Reading the interface between a nanobody and an anti-sigma factor antagonist

An aspartate sits on a helix near the end of the anti-sigma factor antagonist from Thiotrichaceae, a negative charge beside a stretch of leucines and small residues. That surface is the target for a series of nanobody variants. Every structure and binding effect described here is computed rather than measured.

Target sequence: MQVSTQTQGRFTIATILDTRMDATIAPQLKHSIAQLINEGHNCIILDISAVTFMDSSSLGALVSLLKMLGNRGDLIITGARGIVADLFKLTRMDRVFRMAVDVDTALGASLATA

Starting nanobody: QVQLQESGGGLVQPGGSLRLSCAASGFISSLDLMSWVRQAPGEGREWVSSIKWGTGKAYYADSVKGRFTIARDNVKNTLYLLMDSLKSDDTAVYYCAKLDIGPDGNKENSYWGQGTQVTVSS

Structure prediction before any mutation:
């Protein structure tokens, strides 16, 4: 599993290429994004538009990454849809994470101040 | 570098309409996002709308969907915001912004105008 990355201003766009985010890949996902944070990439747009399934292990990994960032940066989830979007809503994680429909929306919205 | 100049703001009654313009001097890439961002008194900046310069694909904040229309004229190098059904909550300074988008990315990737005041008063 590979995370595709691209820099746009202060943001790193990390695209998940796998269709499943589950316990088998959650540690690798956490490691890859944590490595970006450790390299100084503190503002991350995570594009999950290709993901069609997500479980609690993957949500836990995302929460861990958000805690790792703390007040130092942003983690924005983009492209959640179908069952994945329903999971965020059901677990109320859509109230925890900043979310946008796609990467361009997240980039446009990033012009707002906190 | 690009310079941005907003115009068209003013005082309008609730339910009224305004058209904002943003004249750009300098290059705008087909990949760039051109945006409107507003700031009400005592508040932080709020994103309103963006357009992908080349394709014309438009994006809207939920608070303005169905009421505002973003448009561009790439011949005149001008961005527009057509605002209909204005509410008192729309009162703000409206800024035009260019966000550079590209494979290289850089840290100085946004350019801002000086803003134009929109006041919706009953």
């Amino acid at each position: 599993m590979q995370v595709s990355t691209q820099t746009q201003g202060r943001f790193t766009i990390a695209t998940i290429l796998d269709t499943r985010m589950d316990a088998t890949i959650a540690p690798q996902l956490k490691h890859s994004i944590a490595q970006l944070i450790n390299e100084g990439h503190n503002c991350i747009i995570l594009d999950i538009s290709a993901v069609t399934f997500m479980d609690s292990s993957s949500l836990g990994a995302l929460v861990s990454l958000l805690k790792m960032l703390g007040n130092r940066g942003d983690l924005i989830i983009t492209g959640a849809r179908g069952i994945v979007a329903d999971l965020f809503k059901l677990t109320r994680m859509d109230r925890v994470f900043r979310m946008a429909v796609d990467v361009d929306t997240a980039l446009g919205a990033s012009l707002a101040t906190a | 570098q690009v310079q941005l100049q907003e115009s068209g703001g003013g005082l309008v009654q609730p339910g009224g309409s305004l058209r904002l313009s943003c004249a750009a001097s300098g290059f705008i890439s087909s990949l760039d996002l051109m945006s409107w961002v507003r700031q009400a008194p005592g508040e932080g900046r709020e994103w309103v709308s963006s357009i992908k310069w080349g394709t014309g694909k438009a994006y809207y904040a939920d608070s303005v969907k169905g009421r505002f229309t973003i448009a561009r004229d790439n011949v005149k190098n001008t961005l527009y915001l057509l605002m209909d059904s204005l509410k008192s909550d729309d009162t703000a300074v409206y800024y035009c912004a260019k966000l550079d988008i590209g494979p290289d990315g850089n840290k100085e990737n946004s350019y801002w105008g000086q803003g134009t005041q929109v006041t919706v008063s009953s």

Numbering runs sequentially along each chain, without an antibody scheme. At the start, the binder's Leu33, Lys52 and Tyr59 surround that aspartate, Asp104. Framework residues Val37 and Trp112 meet the target's Leu111, Trp47 lies across the helix, and CDR3 reaches the target's Gln8 and Gly9. Each design is compared with the current lead, initially this starting sequence.

With S35W in CDR1, the binder is predicted to hold the target far less firmly. Ser35 only grazes the target's Gly108 and Leu111, and the tryptophan variant has no reliable pose. There is probably too little room against the helix for so large a ring.

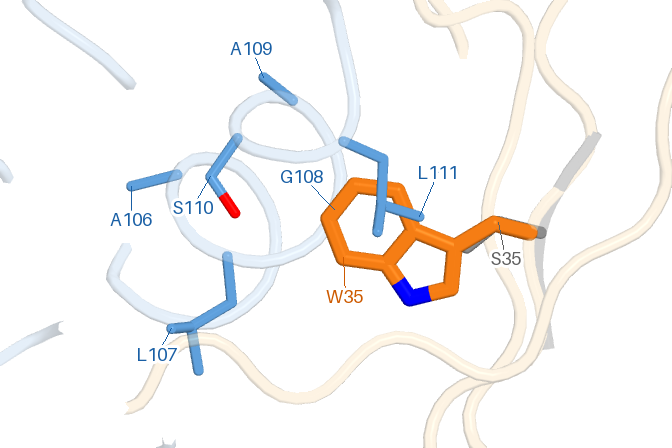
S35W laid onto the earlier pose, with the old side chain gray, the new one orange and target residues Ala106 to Leu111 blue. Throughout, dashed lines are the polar contacts of just the one model drawn; the description keeps to bonds found in a majority of the models.

For N106P in CDR3, predicted affinity declines. Asn106 brushes the target's Gly9, and with proline the binder cannot be placed with confidence. Proline restricts the backbone and may disturb the loop's shape.

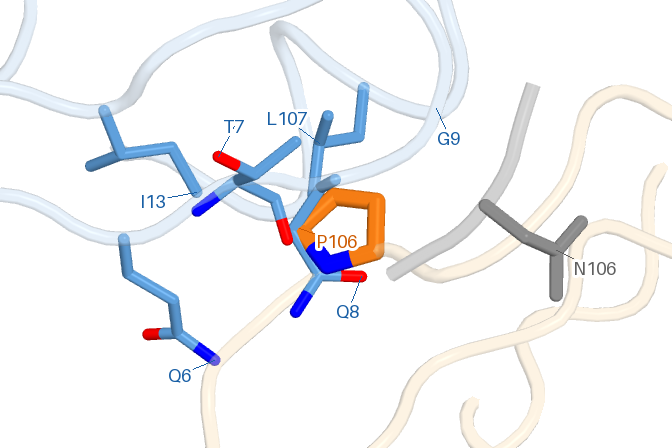
N106P laid onto the earlier pose, near the target's Gln8 and Gly9.

If the binder takes on N106T instead, engagement will likely be impaired too. Again no dependable pose emerges, so proline's rigidity cannot be the whole story. Asparagine may support the loop's conformation, since its faint contact with the target explains neither loss.

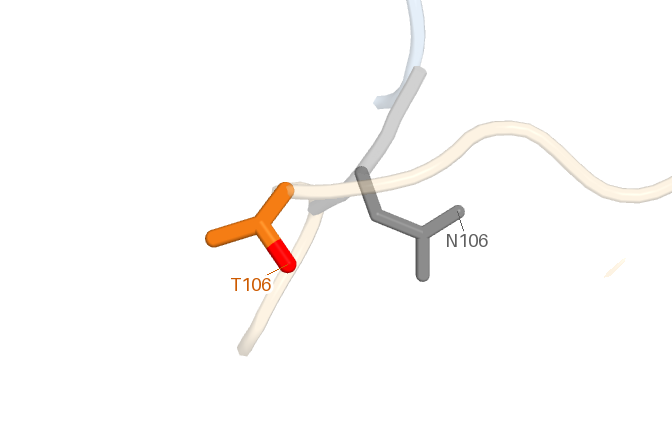
N106T, with no target residue close enough to be drawn.

With K52R applied in CDR2, binding is predicted to be greatly enhanced. Lys52 rests against the target's Asp104 and forms a salt bridge with it. Arginine keeps the bridge and adds a hydrogen bond to the target's Gln8, plausibly because its broad guanidinium group can serve both partners. Gln8 also gains hydrogen bonds with the binder's backbone at Leu31 and Leu99, while losing that at Gly102. This design becomes the current lead.

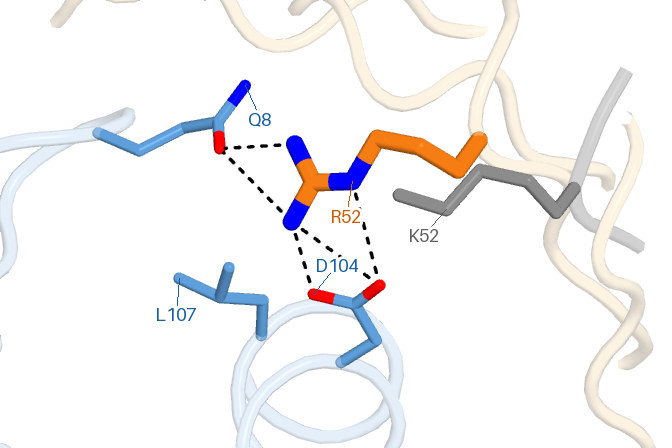
K52R with the target's Gln8, Asp104 and Leu107.

With G102S in CDR3, the modelled hold on the target is much weaker. In the current lead, the backbone of Gly102 hydrogen-bonds to the target's Thr7, whereas the serine variant finds no convincing placement. The loop may need a bend that glycine adopts more easily.

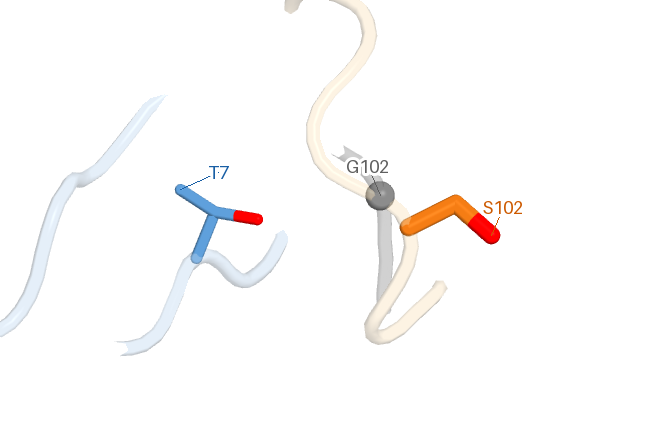
G102S laid onto the earlier pose, beside the target's Thr7.

For L31Q in CDR1, computed affinity stays about level. Either residue hydrogen-bonds to the target's Gln8 through its backbone, which may be why the side chain matters little. The binder's Ile101 picks up a contact with the target's Gln6, but the mutation is not kept.

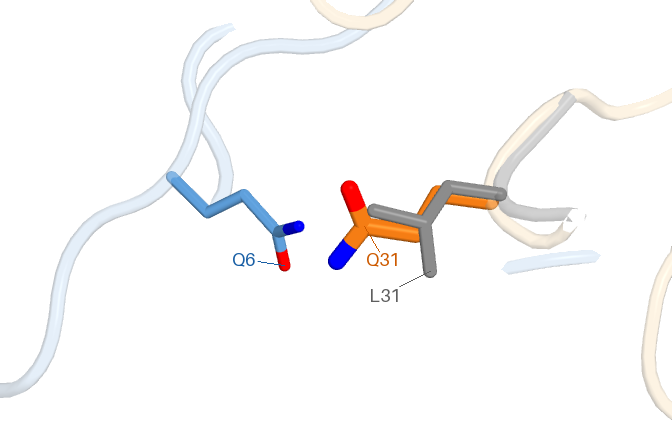
L31Q near the target's Gln6.

If the binder takes on I101L in CDR3, its engagement is expected to improve. Ile101 leans on the target's Gln8. Leucine keeps that contact, reaches Leu107 and makes a backbone-to-backbone hydrogen bond with Gly9. Moving the side chain's branch away from the backbone may let it fit between strand and helix.

The pose also shifts. The binder's Leu99 and Asn109 now meet the target's Phe11 and Arg10, respectively, while Leu33 leaves Asp104 and the backbone bonds from Leu31 and Leu99 to Gln8 disappear. I101L joins K52R in the current lead.

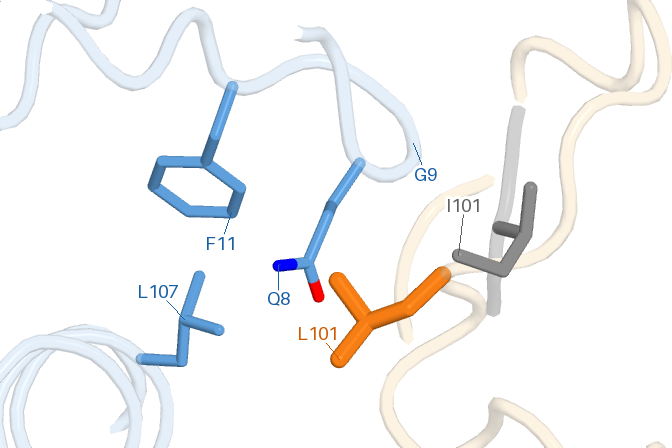
I101L, with the old binder laid onto the new pose, among the target's Gln8, Gly9, Phe11 and Leu107.

With N109I applied in CDR3, predicted binding is sharply reduced. Asn109 lies against the target's Arg10, and the isoleucine variant yields no trustworthy pose. A branched, hydrophobic side chain may be a poor neighbor for this charged loop residue.

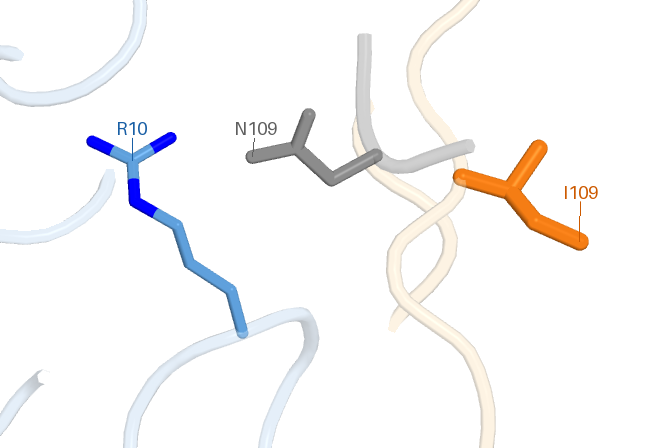
N109I beside the target's Arg10.

With L99M in CDR3, the binder is expected to hold about as firmly. Leu99 touches the target's Phe11 and Leu107, while methionine touches Leu107 and Leu111. The binder's Arg45 gains a hydrogen bond to the Leu111 backbone, but Leu101 loses its bond to the target's Gly9. The exchanges seem to balance, and leucine stays.

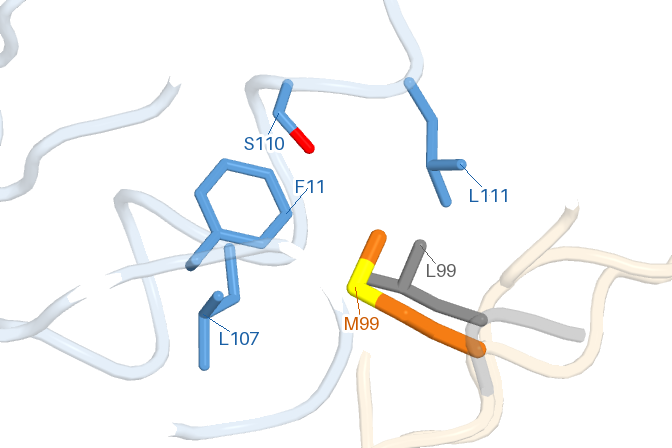
L99M among the target's Phe11, Leu107, Ser110 and Leu111.

For R52E, predicted affinity falls steeply. Arg52 links the target's Gln8 and Asp104, and with glutamate no credible complex emerges. Placing a negative charge beside Asp104 probably turns attraction into repulsion.

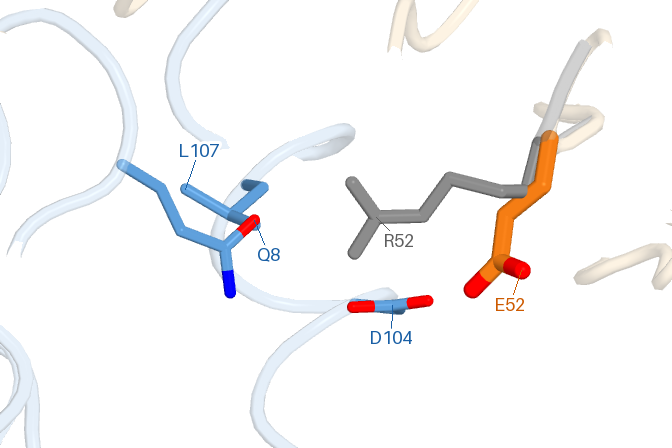
R52E laid onto the earlier pose, with the target's Gln8, Asp104 and Leu107.

If the binder takes on S110V in CDR3, engagement will likely be preserved. Serine only skims the target's Leu111, whereas valine settles against it, and the binder's Arg45 gains a hydrogen bond to that leucine's backbone. The added contacts bring no clear benefit, for reasons they do not reveal, and serine stays.

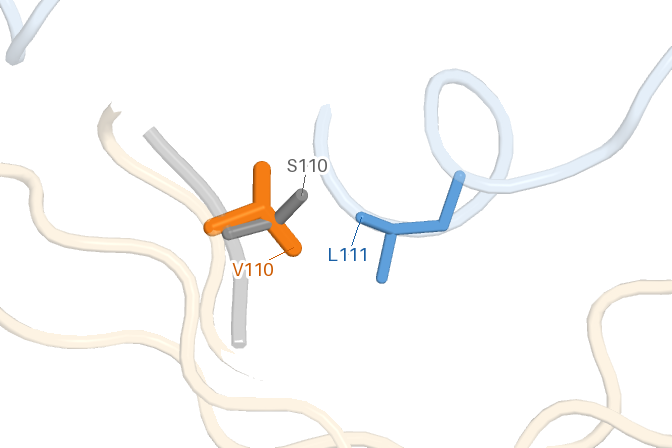
S110V beside the target's Leu111.

With R52S applied, modelled binding is greatly reduced, and the pose becomes uncertain. Serine is uncharged but presumably too short to span the target's Gln8 and Asp104. Losing arginine's interactions therefore appears costly even without repulsion.

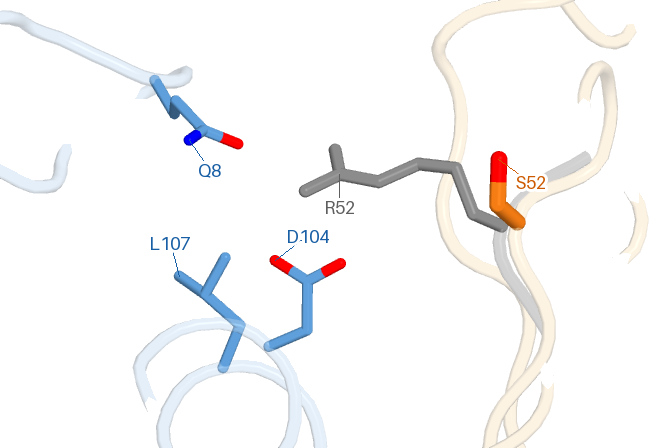
R52S laid onto the earlier pose, with the target's Gln8, Asp104 and Leu107.

With Y59R in CDR2, the binder is predicted to hold the target more firmly. Tyr59 rests on the target's Asp104 and hydrogen-bonds to it. Arginine gives up that bond but stays in contact, and extends to a salt bridge with the target's Asp102. A long, positive side chain seems well matched to this acidic patch. The binder's Leu99 also regains contact with the target's Leu111, and Y59R is carried forward in the current lead.

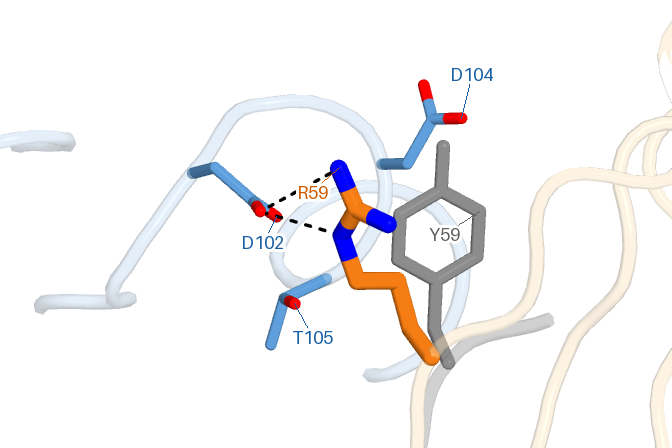
Y59R with the target's Asp102, Asp104 and Thr105.

For G105N in CDR3, computed affinity shows no real departure from the current lead. Both residues make only glancing contact with the target's Gly9, so the added side chain appears to be tolerated without contributing. Glycine stays.

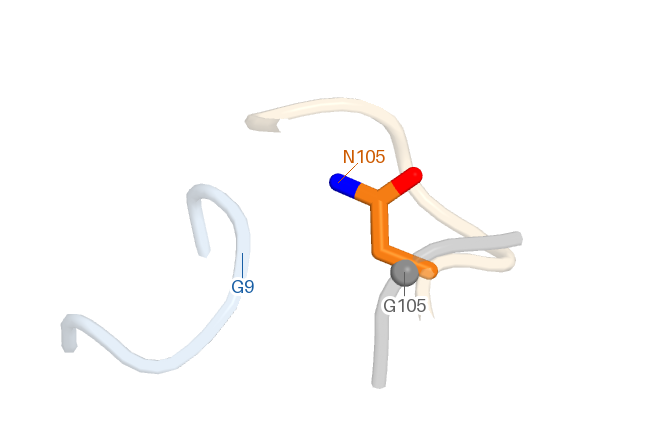
G105N near the target's Gly9.

If the binder takes on S50L in CDR2, engagement is expected to be badly impaired. Ser50 lightly touches the target's Gly108. Leucine reaches Asp104, and the binder's Arg59 loses its contact there. Although the binder's Arg45 gains backbone hydrogen bonds with the target's Thr113, crowding at the acidic patch may outweigh them.

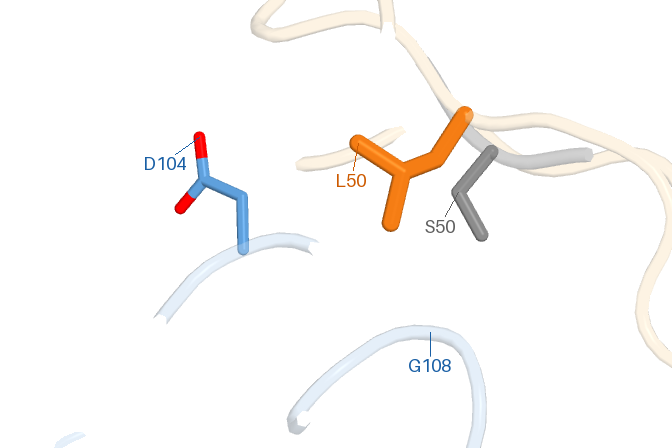
S50L with the target's Asp104 and Gly108.

With R52N applied, predicted binding drops a long way. Asparagine makes no lasting contact in place of arginine's bonds to the target's Gln8 and Asp104, and the binder's Leu99 leaves the target's Leu111. The binder's Lys57 now forms a salt bridge with Asp104, and Arg45 gains backbone bonds with the target's Thr113, but these apparently cannot compensate.

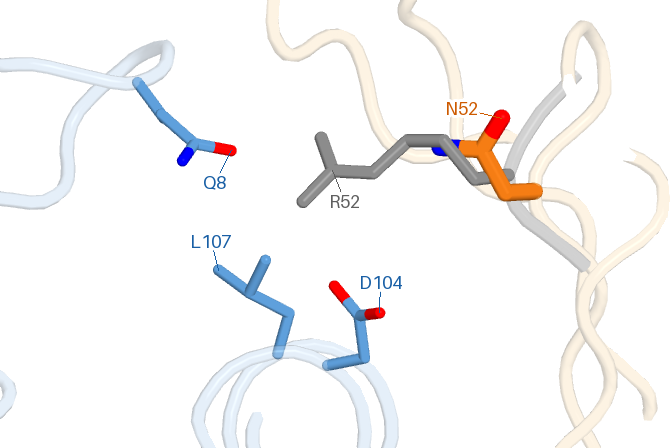
R52N with the target's Gln8, Asp104 and Leu107.

With S35R, the binder is modelled as holding far less firmly. Serine's slight contact with the target's Gly108 and Leu111 gives way to an unresolved pose. Arginine and tryptophan differ in chemistry but share bulk, which points to limited space here.

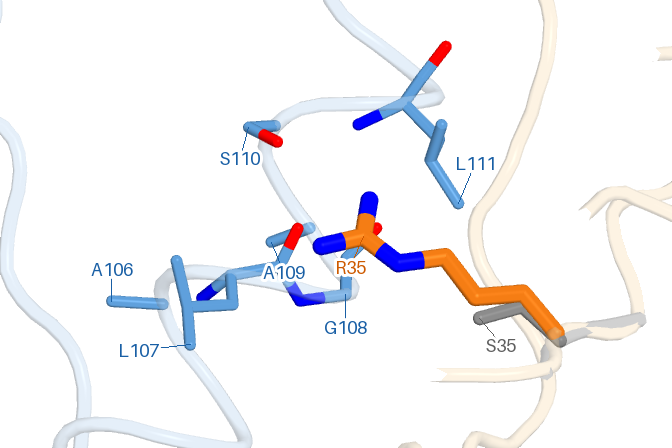
S35R laid onto the earlier pose, against target residues Ala106 to Leu111.

The best design of the series carries K52R/I101L/Y59R. It is predicted to bind far better than the start, and its interface is modelled with confidence.

Its sequence is: QVQLQESGGGLVQPGGSLRLSCAASGFISSLDLMSWVRQAPGEGREWVSSIRWGTGKARYADSVKGRFTIARDNVKNTLYLLMDSLKSDDTAVYYCAKLDLGPDGNKENSYWGQGTQVTVSS

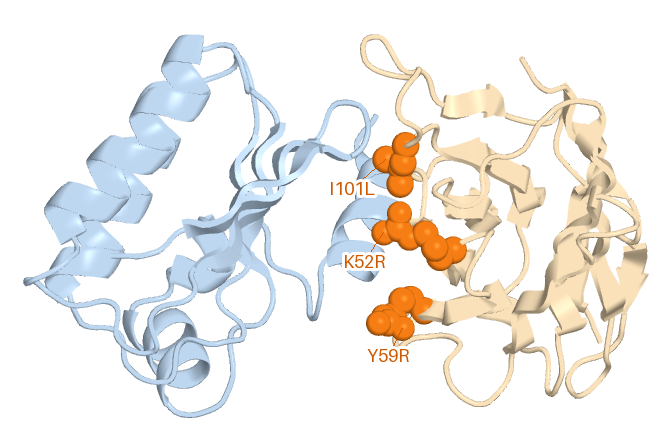
The whole final complex, with the target pale blue, the binder pale orange and the K52R/I101L/Y59R side chains as orange spheres.

The predictions favor long, positive side chains facing this target's acidic patch. Arginine at binder position 52 links the target's Asp104 and Gln8, and even lysine falls far short of it. Arginine at 59 reaches the target's Asp102.

They also favor hydrophobic cover along the helix. Leucine at binder position 101 joins Leu33 and Leu99 on the target's Leu107 while bonding to the Gly9 backbone, and methionine serves about as well as leucine at 99. The binder's Val37, Ala97, Leu99 and Trp112 surround the target's Leu111, and Trp47 covers Thr105, Gly108 and Ala109, though the framework contacts were never varied.

The predictions argue against bulk at binder positions 35 and 50, and against short or acidic side chains at 52. In CDR3 they favor keeping Gly102, Asn106 and Asn109, where every replacement tried lowers computed binding despite the modest contacts these residues make.